Mutating an antibody Fv against a DUF2835 protein

The target was a DUF2835 domain-containing protein from Gammaproteobacteria. Its binding site consisted mainly of β-strands, bordered by loops and helical segments, and mixed nonpolar side chains with several arginines.

Target sequence: MRDYILDLFITPEELLRYYSGEVVTVVARSRSGVTVRFAARHLRKHVTSSGIRGTFRLTTDDQNRFIALDSL

Starting antibody Fv: VH: EVQLVESGGGLVRPGRSLRLSCTVSGFTFSDYEMSWVRQAPGKGLEWISFIRSKAYGGTKEYAASVKGRFTISRDDSKNIAYLQMNSLKTEDTAVYYCTRGPAIEVDEPGNSAMDVWGQGTTVTVSS VL: DIQMTQSPSSLSASVGDRVTITCRTSQDISIFLAWYQQKPGKAPKLLIFDANILETGVPSRFSGSGSGTVFTLTISSLQPEDFAAYYCQQYKSSPYTFGQGTRLEIK

Predicted complex (target, then binder):
Amino acid sequence: MRDYILDLFITPEELLRYYSGEVVTVVARSRSGVTVRFAARHLRKHVTSSGIRGTFRLTTDDQNRFIALDSL
Amino acid sequence: EVQLVESGGGLVRPGRSLRLSCTVSGFTFSDYEMSWVRQAPGKGLEWISFIRSKAYGGTKEYAASVKGRFTISRDDSKNIAYLQMNSLKTEDTAVYYCTRGPAIEVDEPGNSAMDVWGQGTTVTVSS
Amino acid sequence: DIQMTQSPSSLSASVGDRVTITCRTSQDISIFLAWYQQKPGKAPKLLIFDANILETGVPSRFSGSGSGTVFTLTISSLQPEDFAAYYCQQYKSSPYTFGQGTRLEIK
């Protein structure tokens, strides 16, 4: 199990690009300085009217498969 | 501090072999794809090979110019990447850099740029 | 293989100028393009990856844009330490080809 702590700030305009299919991946830098790329579909349950703002924990297994994206 | 240090370069005759080593520190080596890039004197950069992390099956790719002659490998327990260069030709003369990618790719095999470079080791293939 | 063509091949400019370097690709590479700076006798240094993401520690006067087949690197106010060779690289598919380079010189 691996965790990445991500501070995300994604505007509603940026989220519309996910819905249009223009952008299918999210690129974020973790607090430990590691850049991660993951599928934008994992943002869906975190969307608000103001977009996405906050601190998240991305969890993967040892083969870099997605397990969870949790709001902290 | 993230560091990559190449070694094993030198002067060799055509047809001979060399093995380059890239010793890494300051990061979890087993998580990262590693690549070799070369630069002939006065020329541009040429990507020559990568080896993916164990998470992606350790798959290897080669440029056509070296395929069948060069072999990339890694020893995650020692934090070393290798480039075995067989049947060397004069056109293999270059500075050889080892490199690391900037991102961890969730689910799919990484498409990585090269965020950390070693200082390079010089290989000269001459009669 | 995906061919990468940079323009111009060389460029002279003065400190304070805005400069733009273009990289054109023979195939759609989505966003998988990087820009590197290389000074004489040194290893290349990553400036920008994924077309427009600035690498940590790179001055904000550097920026990247583009997607698909046309990409640009811009230096908004050229500094003396910026004259160097610049390379684009695609990493959409193997082999991860580089552009031929652009040499940026000070007038």
């Amino acid at each position: 199990m691996r965790d990445y702590i991500l501070d995300l700030f994604i505007t509603p305009e940026e989220l519309l690009r996910y819905y249009s299919g223009e952008v299918v991946t999210v690129v974020a830098r973790s607090r430990s300085g590691v850049t991660v790329r993951f599928a934008a579909r994992h943002l869906r349950k975190h969307v608000t009217s103001s977009g996405i703002r906050g601190t998240f924990r991305l969890t993967t297994d040892d083969q870099n498969r997605f397990i969870a994206l949790d709001s902290l | 501090e993230v560091q990559l240090v190449e070694s094993g370069g030198g002067l060799v005759r055509p047809g001979r072999s060399l093995r380059l080593s890239c010793t890494v520190s300051g990061f979890t080596f087993s998580d990262y794809e590693m690549s070799w890039v070369r630069q002939a004197p006065g020329k541009g950069l040429e990507w020559i090979s990568f080896i993916r992390s164990k998470a992606y099956g350790g798959t290897k790719e080669y440029a056509a110019s070296v395929k069948g002659r060069f072999t990339i490998s890694r020893d995650d327990s020692k934090n070393i990447a290798y480039l075995q260069m067989n049947s060397l030709k004069t056109e293999d003369t270059a500075v050889y850099y080892c490199t690391r990618g900037p991102a961890i790719e969730v689910d799919e095999p990484g498409n990585s740029a090269m965020d950390v470079w070693g200082q390079g080791t010089t290989v000269t293939v001459s009669s | 293989d995906i061919q990468m063509t940079q323009s111009p091949s060389s460029l002279s400019a003065s400190v304070g100028d805005r400069v733009t370097i273009t990289c054109r690709t023979s195939q759609d590479i989505s966003i998988f393009l990087a820009w590197y700076q290389q000074k004489p006798g040194k290893a290349p240094k990553l400036l920008i990856f994924d077309a427009n993401i600035l690498e940590t520690g790179v001055p904000s006067r550097f920026s990247g844009s583009g997607s698909g087949t046309v990409f640009t690197l811009t230096i908004s106010s050229l500094q003396p330490e910026d004259f160097a060779a610049y390379y684009c690289q695609q990493y959409k598919s193997s082999p991860y080809t580089f552009g031929q380079g652009t040499r940026l010189e000070i007038k």

Antibody residues are labelled heavy or light and numbered sequentially along each chain. In the starting design, the third heavy-chain binding loop, CDR-H3, lay along the target strand from Val34 to Phe38, while the light chain met target Val27, Arg29, Thr35 and Arg37. All structures and effects described here were computed, and none was measured in a laboratory.

1. Given light Asn52Lys, the variant was expected to fall short of the starting design in binding the target. The asparagine, in CDR-L2, had made no consistent contact, whereas the lysine placed a positive charge near target Arg17. Light Ile53 also lost its contact with target Val27, and light Thr56 its hydrogen bond to target Arg29. Repulsion between like charges probably disturbed the loop, and the mutation was dropped.

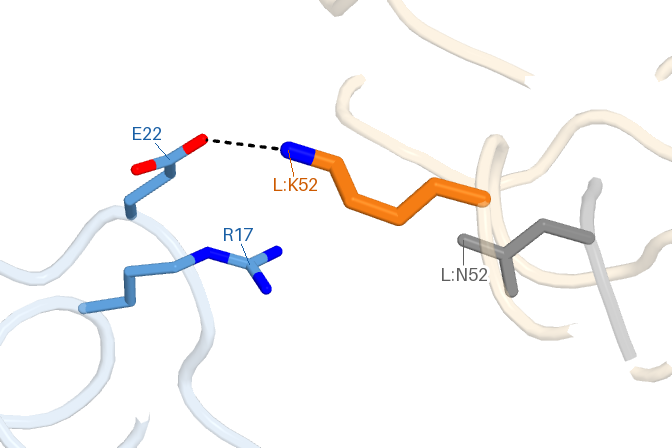
Light Asn52Lys is shown with the old side chain in gray, the new one in orange, and target Arg17 and Glu22 in blue. The close-ups each come from a single predicted structure, whose polar contacts are dashed; the description keeps to bonds found in a majority of the models.

2. When heavy Asn111Ala and light Ile53Phe were made together, binding was predicted to be far poorer. The backbone of heavy Asn111, in CDR-H3, had hydrogen-bonded to target Arg37, and light Ile53, in CDR-L2, had rested against target Val27. The variant could not be placed reliably on the target, and the effects of the two mutations could not be separated. Neither was kept.

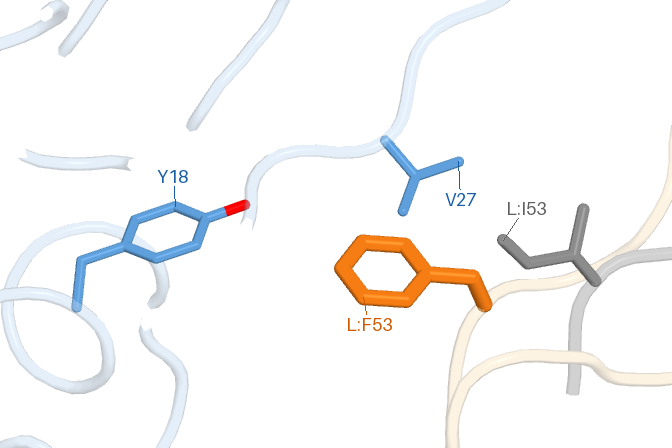
Light Ile53Phe is shown with target Tyr18 and Val27.

3. With heavy Asp31Ser and Tyr32Ser, both in CDR-H1, computed binding came out much weaker than for the starting design. The aspartate had formed a salt bridge with target Arg2, while the tyrosine had only grazed target Val34. No dependable binding orientation emerged. Loss of the charge pair was a plausible cause, but neither mutation was tested alone, and both were discarded.

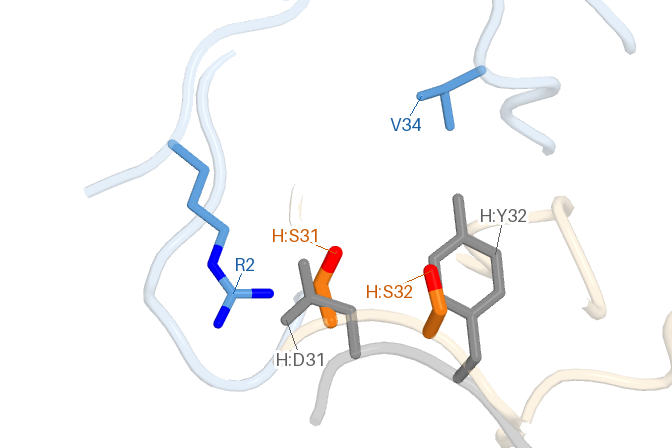
Heavy Asp31Ser and Tyr32Ser are shown with target Arg2 and Val34.

4. Light Phe49Val left the antibody's predicted hold on the target far looser. Although it belonged to the framework, the phenylalanine had lain against target Thr35. Valine has a much shorter reach than an aromatic ring and may have left a gap, though the modelled complex was too uncertain to show this. Phenylalanine was retained.

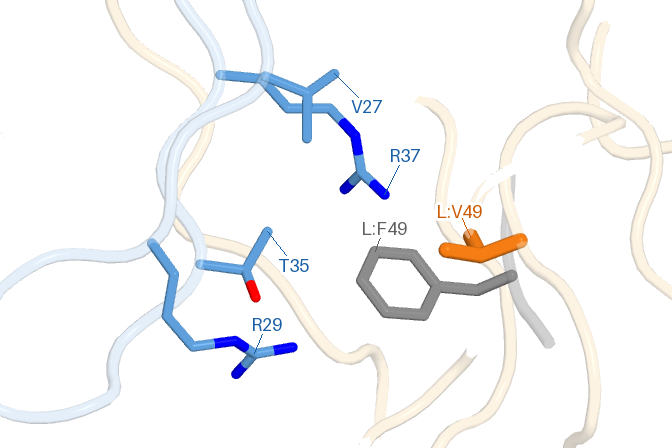
Light Phe49Val is shown with target Val27, Arg29, Thr35 and Arg37.

5. Given light Ile53Pro, the variant was expected to bind less well than the starting design. Proline did not maintain the contact with target Val27. Heavy Ala55 also parted from target Gln63, and light Thr56 lost its hydrogen bond to target Arg29. Because proline restricts the backbone, it may have reshaped CDR-L2 as well as removing a nonpolar contact. The mutation was set aside.

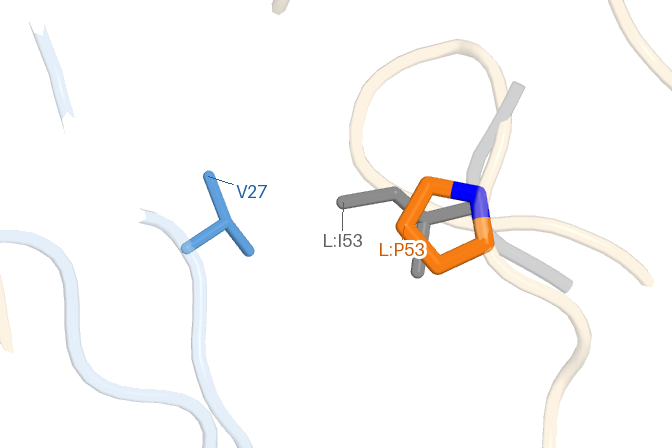
Light Ile53Pro is shown with target Val27.

6. When light Ile53Arg was made, binding was predicted to be poorer. Arginine still lay against target Val27, but the hydrogen bond from light Thr56 to target Arg29 disappeared again. Touching the valine was apparently not enough. Together with the proline result, this suggested that isoleucine helped position the rest of the loop, and it stayed in the design.

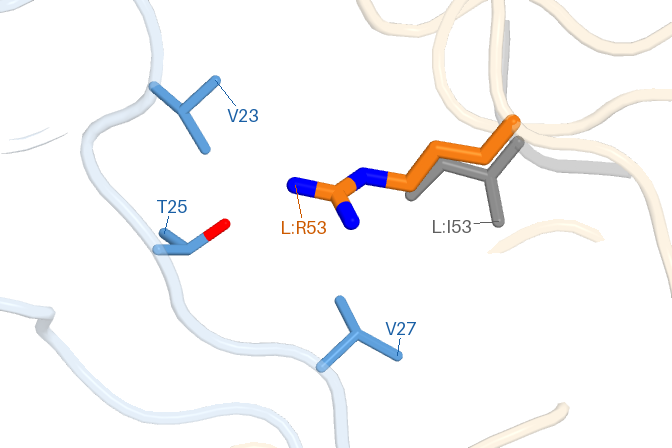
Light Ile53Arg is shown with target Val23, Thr25 and Val27, with the old binder superimposed on the new pose.

7. With heavy Glu105Asp, in CDR-H3, computed binding came out weaker than for the starting design. The glutamate had both leaned against target Arg37 and formed a salt bridge with it. Aspartate carries the same charge on a side chain one methylene group shorter, so reach may have mattered in this setting. The variant's placement was uncertain, and it was not adopted.

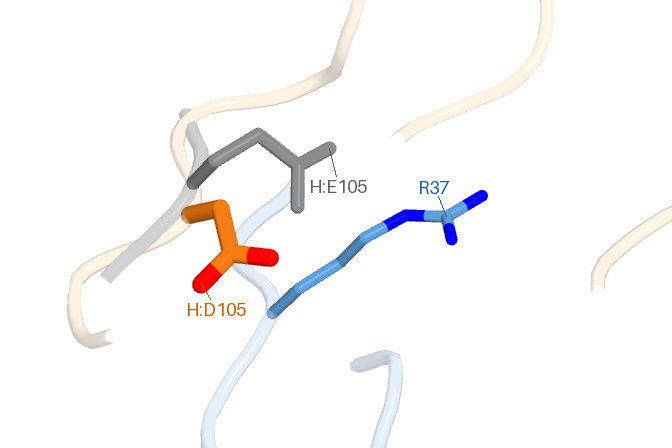
Heavy Glu105Asp is shown with target Arg37.

8. Light Asp50Gln left the predicted hold on the target much looser. This CDR-L2 aspartate had also formed a salt bridge with target Arg37. Glutamine can make hydrogen bonds but cannot balance a positive charge, which probably explained the loss, although no reliable arrangement of the complex was found. Aspartate was retained.

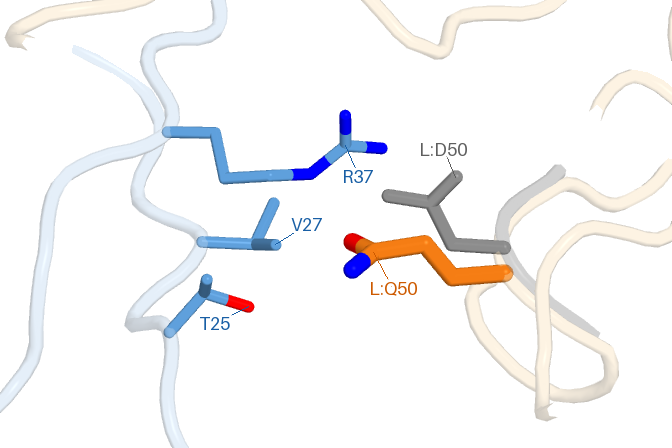
Light Asp50Gln is shown with target Thr25, Val27 and Arg37, with the variant superimposed on the earlier design's pose.

9. Given heavy Asp107Leu, the variant was expected to fall far short of the starting design in binding. The CDR-H3 aspartate had hydrogen-bonded through its backbone to that of target Asn64, and through its side chain to the backbone of target Phe66. A leucine side chain cannot make such a bond, so the loop may have lost an anchor. The variant had no well-defined position on the target and was rejected.

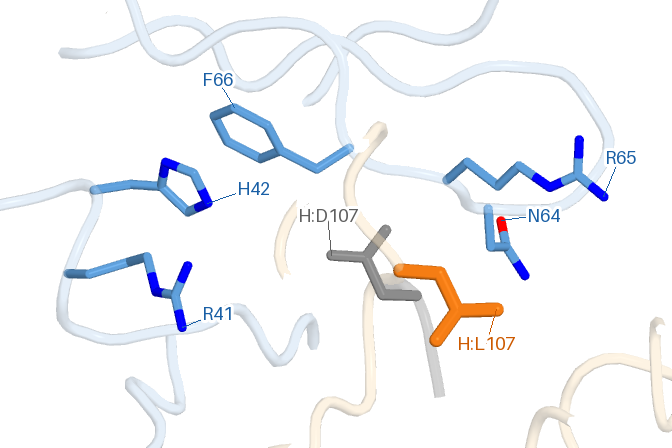
Heavy Asp107Leu is shown with target Arg41, His42, Asn64, Arg65 and Phe66.

10. When heavy Tyr56His was made in CDR-H2, binding was predicted to be far better. The tyrosine had only brushed target Asn64, and the histidine made no lasting contact. The gains appeared elsewhere: heavy Ala103 met target Val36, heavy Asp107 settled against target Phe66, and light Ile31 reached target Val23. The smaller ring may have let the antibody sit more closely, although its own contacts did not explain the gain. This variant became the best design so far.

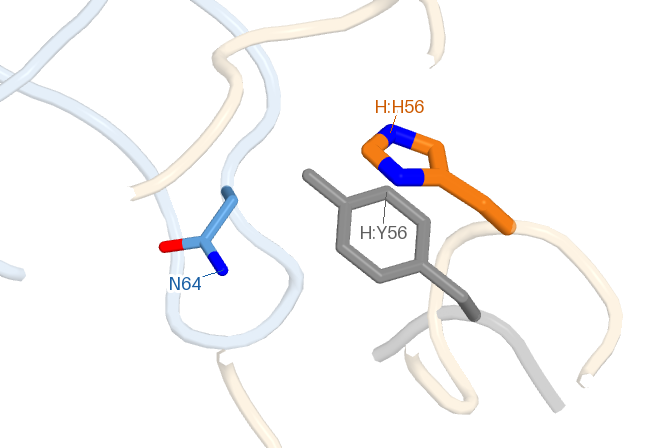
Heavy Tyr56His is shown with target Asn64.

11. With heavy Pro102Asn and Gly110Tyr, both in CDR-H3, computed binding came out stronger than for the best design so far. Heavy position 102 only skimmed target Thr35 before and after. The glycine had made no regular contact, whereas the tyrosine lay against target Thr25 and Arg37, and aromatic rings often pair well with arginine. Meanwhile, heavy Ala103 lost target Val36, and heavy Glu105 lost both its close contact and its salt bridge with target Arg37. Neither mutation could be credited alone, and both were carried forward.

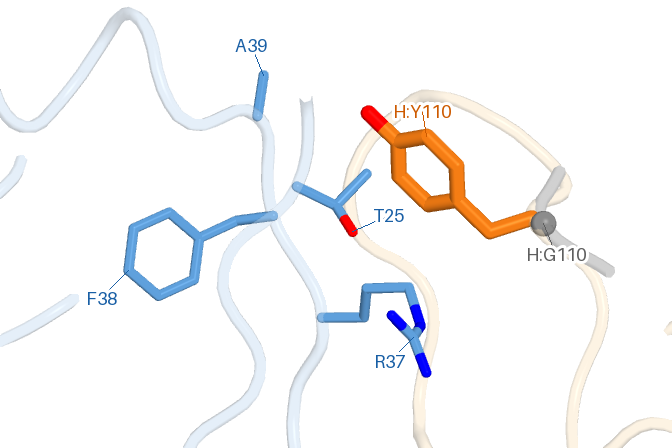
Heavy Gly110Tyr is shown with target Thr25, Arg37, Phe38 and Ala39.

12. Heavy Glu105Asn left the predicted hold tighter than that of the best design so far. Both side chains made only glancing contact with target Arg37 and Asn64, so the contacts offered no direct explanation. Aspartate had been tried while the glutamate still formed a salt bridge. With that bridge gone, a neutral amide may have been easier to accommodate than an unpaired charge. The mutation was kept.

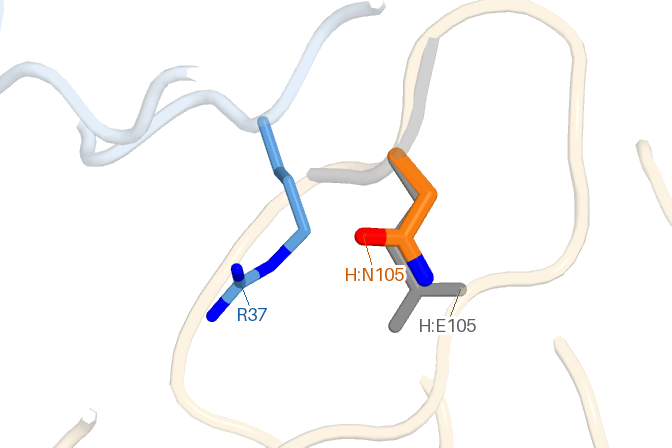
Heavy Glu105Asn is shown with target Arg37.

13. Given heavy Ala55Ser, the variant was expected to roughly equal the best design so far in binding. The CDR-H2 alanine had by now only a marginal contact with target Gln63 and Asn64, and serine sat more closely against Gln63. This small addition beside a polar loop apparently counted for little, and alanine was retained.

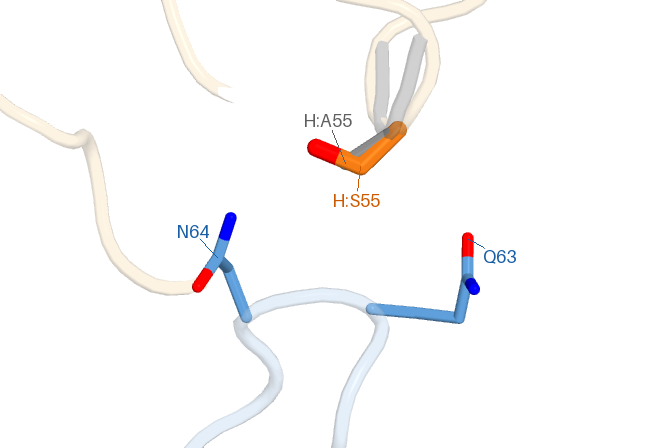
Heavy Ala55Ser is shown with target Gln63 and Asn64.

14. When light Thr56Val was made, binding was predicted to be comparable. Threonine had both rested against target Arg29 and hydrogen-bonded to it. Valine, similar in shape but without a hydroxyl, kept the contact and lost the bond. The bond therefore seemed dispensable here, and its loss in earlier variants may have been a symptom of loop displacement. The mutation was not carried forward.

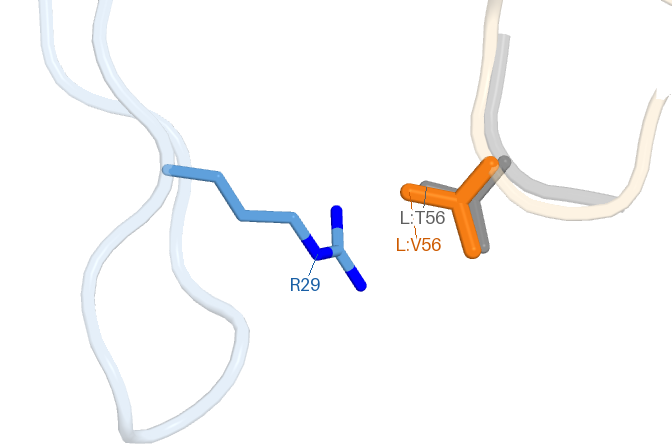
Light Thr56Val is shown with target Arg29.

15. With heavy Val106Pro, in CDR-H3, computed binding came out weaker than for the best design so far. Valine had nestled among target Arg37, Phe38, Thr60 and Phe66 and shared a backbone hydrogen bond with Arg37. Proline instead met target Thr60, Asn64 and Phe66, bonding to the Phe66 backbone. Heavy Ile104 gained contacts with target Tyr4 and Val36, but heavy Asp31 lost a hydrogen bond to target Asn64, and heavy Asp107 exchanged its bonds to target Asn64 and Phe66 for one to Ala39. Lacking a backbone NH, proline probably disrupted the strand pairing. Valine was retained.

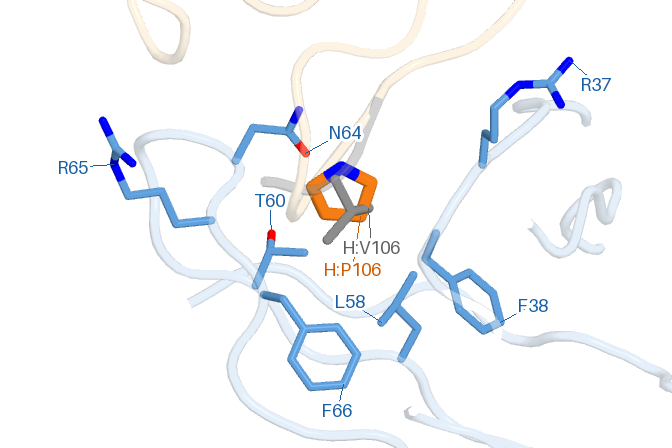
Heavy Val106Pro is shown with target residues including Arg37, Phe38, Thr60, Asn64 and Phe66.

16. Heavy Tyr110Ile left the predicted hold looser than that of the best design so far. Isoleucine still touched target Thr25 and Arg37, but light Ser30 lost its hydrogen bond to the backbone of target Glu22. A flat ring may have suited the arginine, and positioned the antibody, better than a branched aliphatic group. Tyrosine was retained.

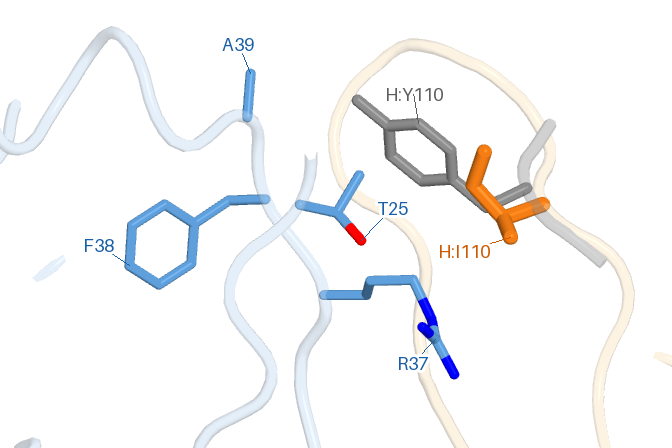
Heavy Tyr110Ile is shown with target Thr25, Arg37, Phe38 and Ala39.

The best design overall was variant 12, which carried heavy Tyr56His, Pro102Asn, Glu105Asn and Gly110Tyr with an unchanged light chain. It was predicted to bind far better than the starting design, and its interface was modelled with confidence.

Final design: VH: EVQLVESGGGLVRPGRSLRLSCTVSGFTFSDYEMSWVRQAPGKGLEWISFIRSKAHGGTKEYAASVKGRFTISRDDSKNIAYLQMNSLKTEDTAVYYCTRGNAINVDEPYNSAMDVWGQGTTVTVSS VL: DIQMTQSPSSLSASVGDRVTITCRTSQDISIFLAWYQQKPGKAPKLLIFDANILETGVPSRFSGSGSGTVFTLTISSLQPEDFAAYYCQQYKSSPYTFGQGTRLEIK

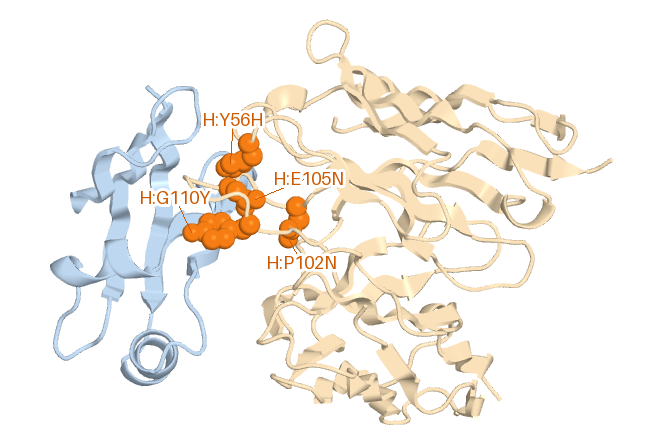
The final complex is shown with the target in pale blue, the antibody in pale orange, and the side chains that differ from the start as orange spheres.

The predictions favored a CDR-H3 that paired with the target strand. Heavy Ile104 and Val106 supplied backbone hydrogen bonds along target Thr35 and Arg37, with branched nonpolar side chains directed toward target Val34 and the Phe38, Thr60 and Phe66 patch, respectively. Heavy Asp107 added a polar anchor to the target backbone. Around target Arg37, the preferred partners were a carboxylate at light position 50 and an aromatic ring at heavy position 110.

Further support came from heavy Asp31, paired with target Arg2, and from the large ring of light Phe49, which finally lay against target Val27. Isoleucine was preferred at light position 53, although it was no longer a main contact in the final design, and either threonine or valine served at light position 56. Histidine was strongly favored over tyrosine at heavy position 56, and asparagine over glutamate at heavy position 105 once the salt bridge there had gone.

The predictions argued against positive charges at light positions 52 and 53, proline at light position 53 or heavy position 106, and smaller aliphatic groups in place of light Phe49 or heavy Tyr110. They weighed heavily against the replacements that removed the carboxylates of light Asp50 and heavy Asp107.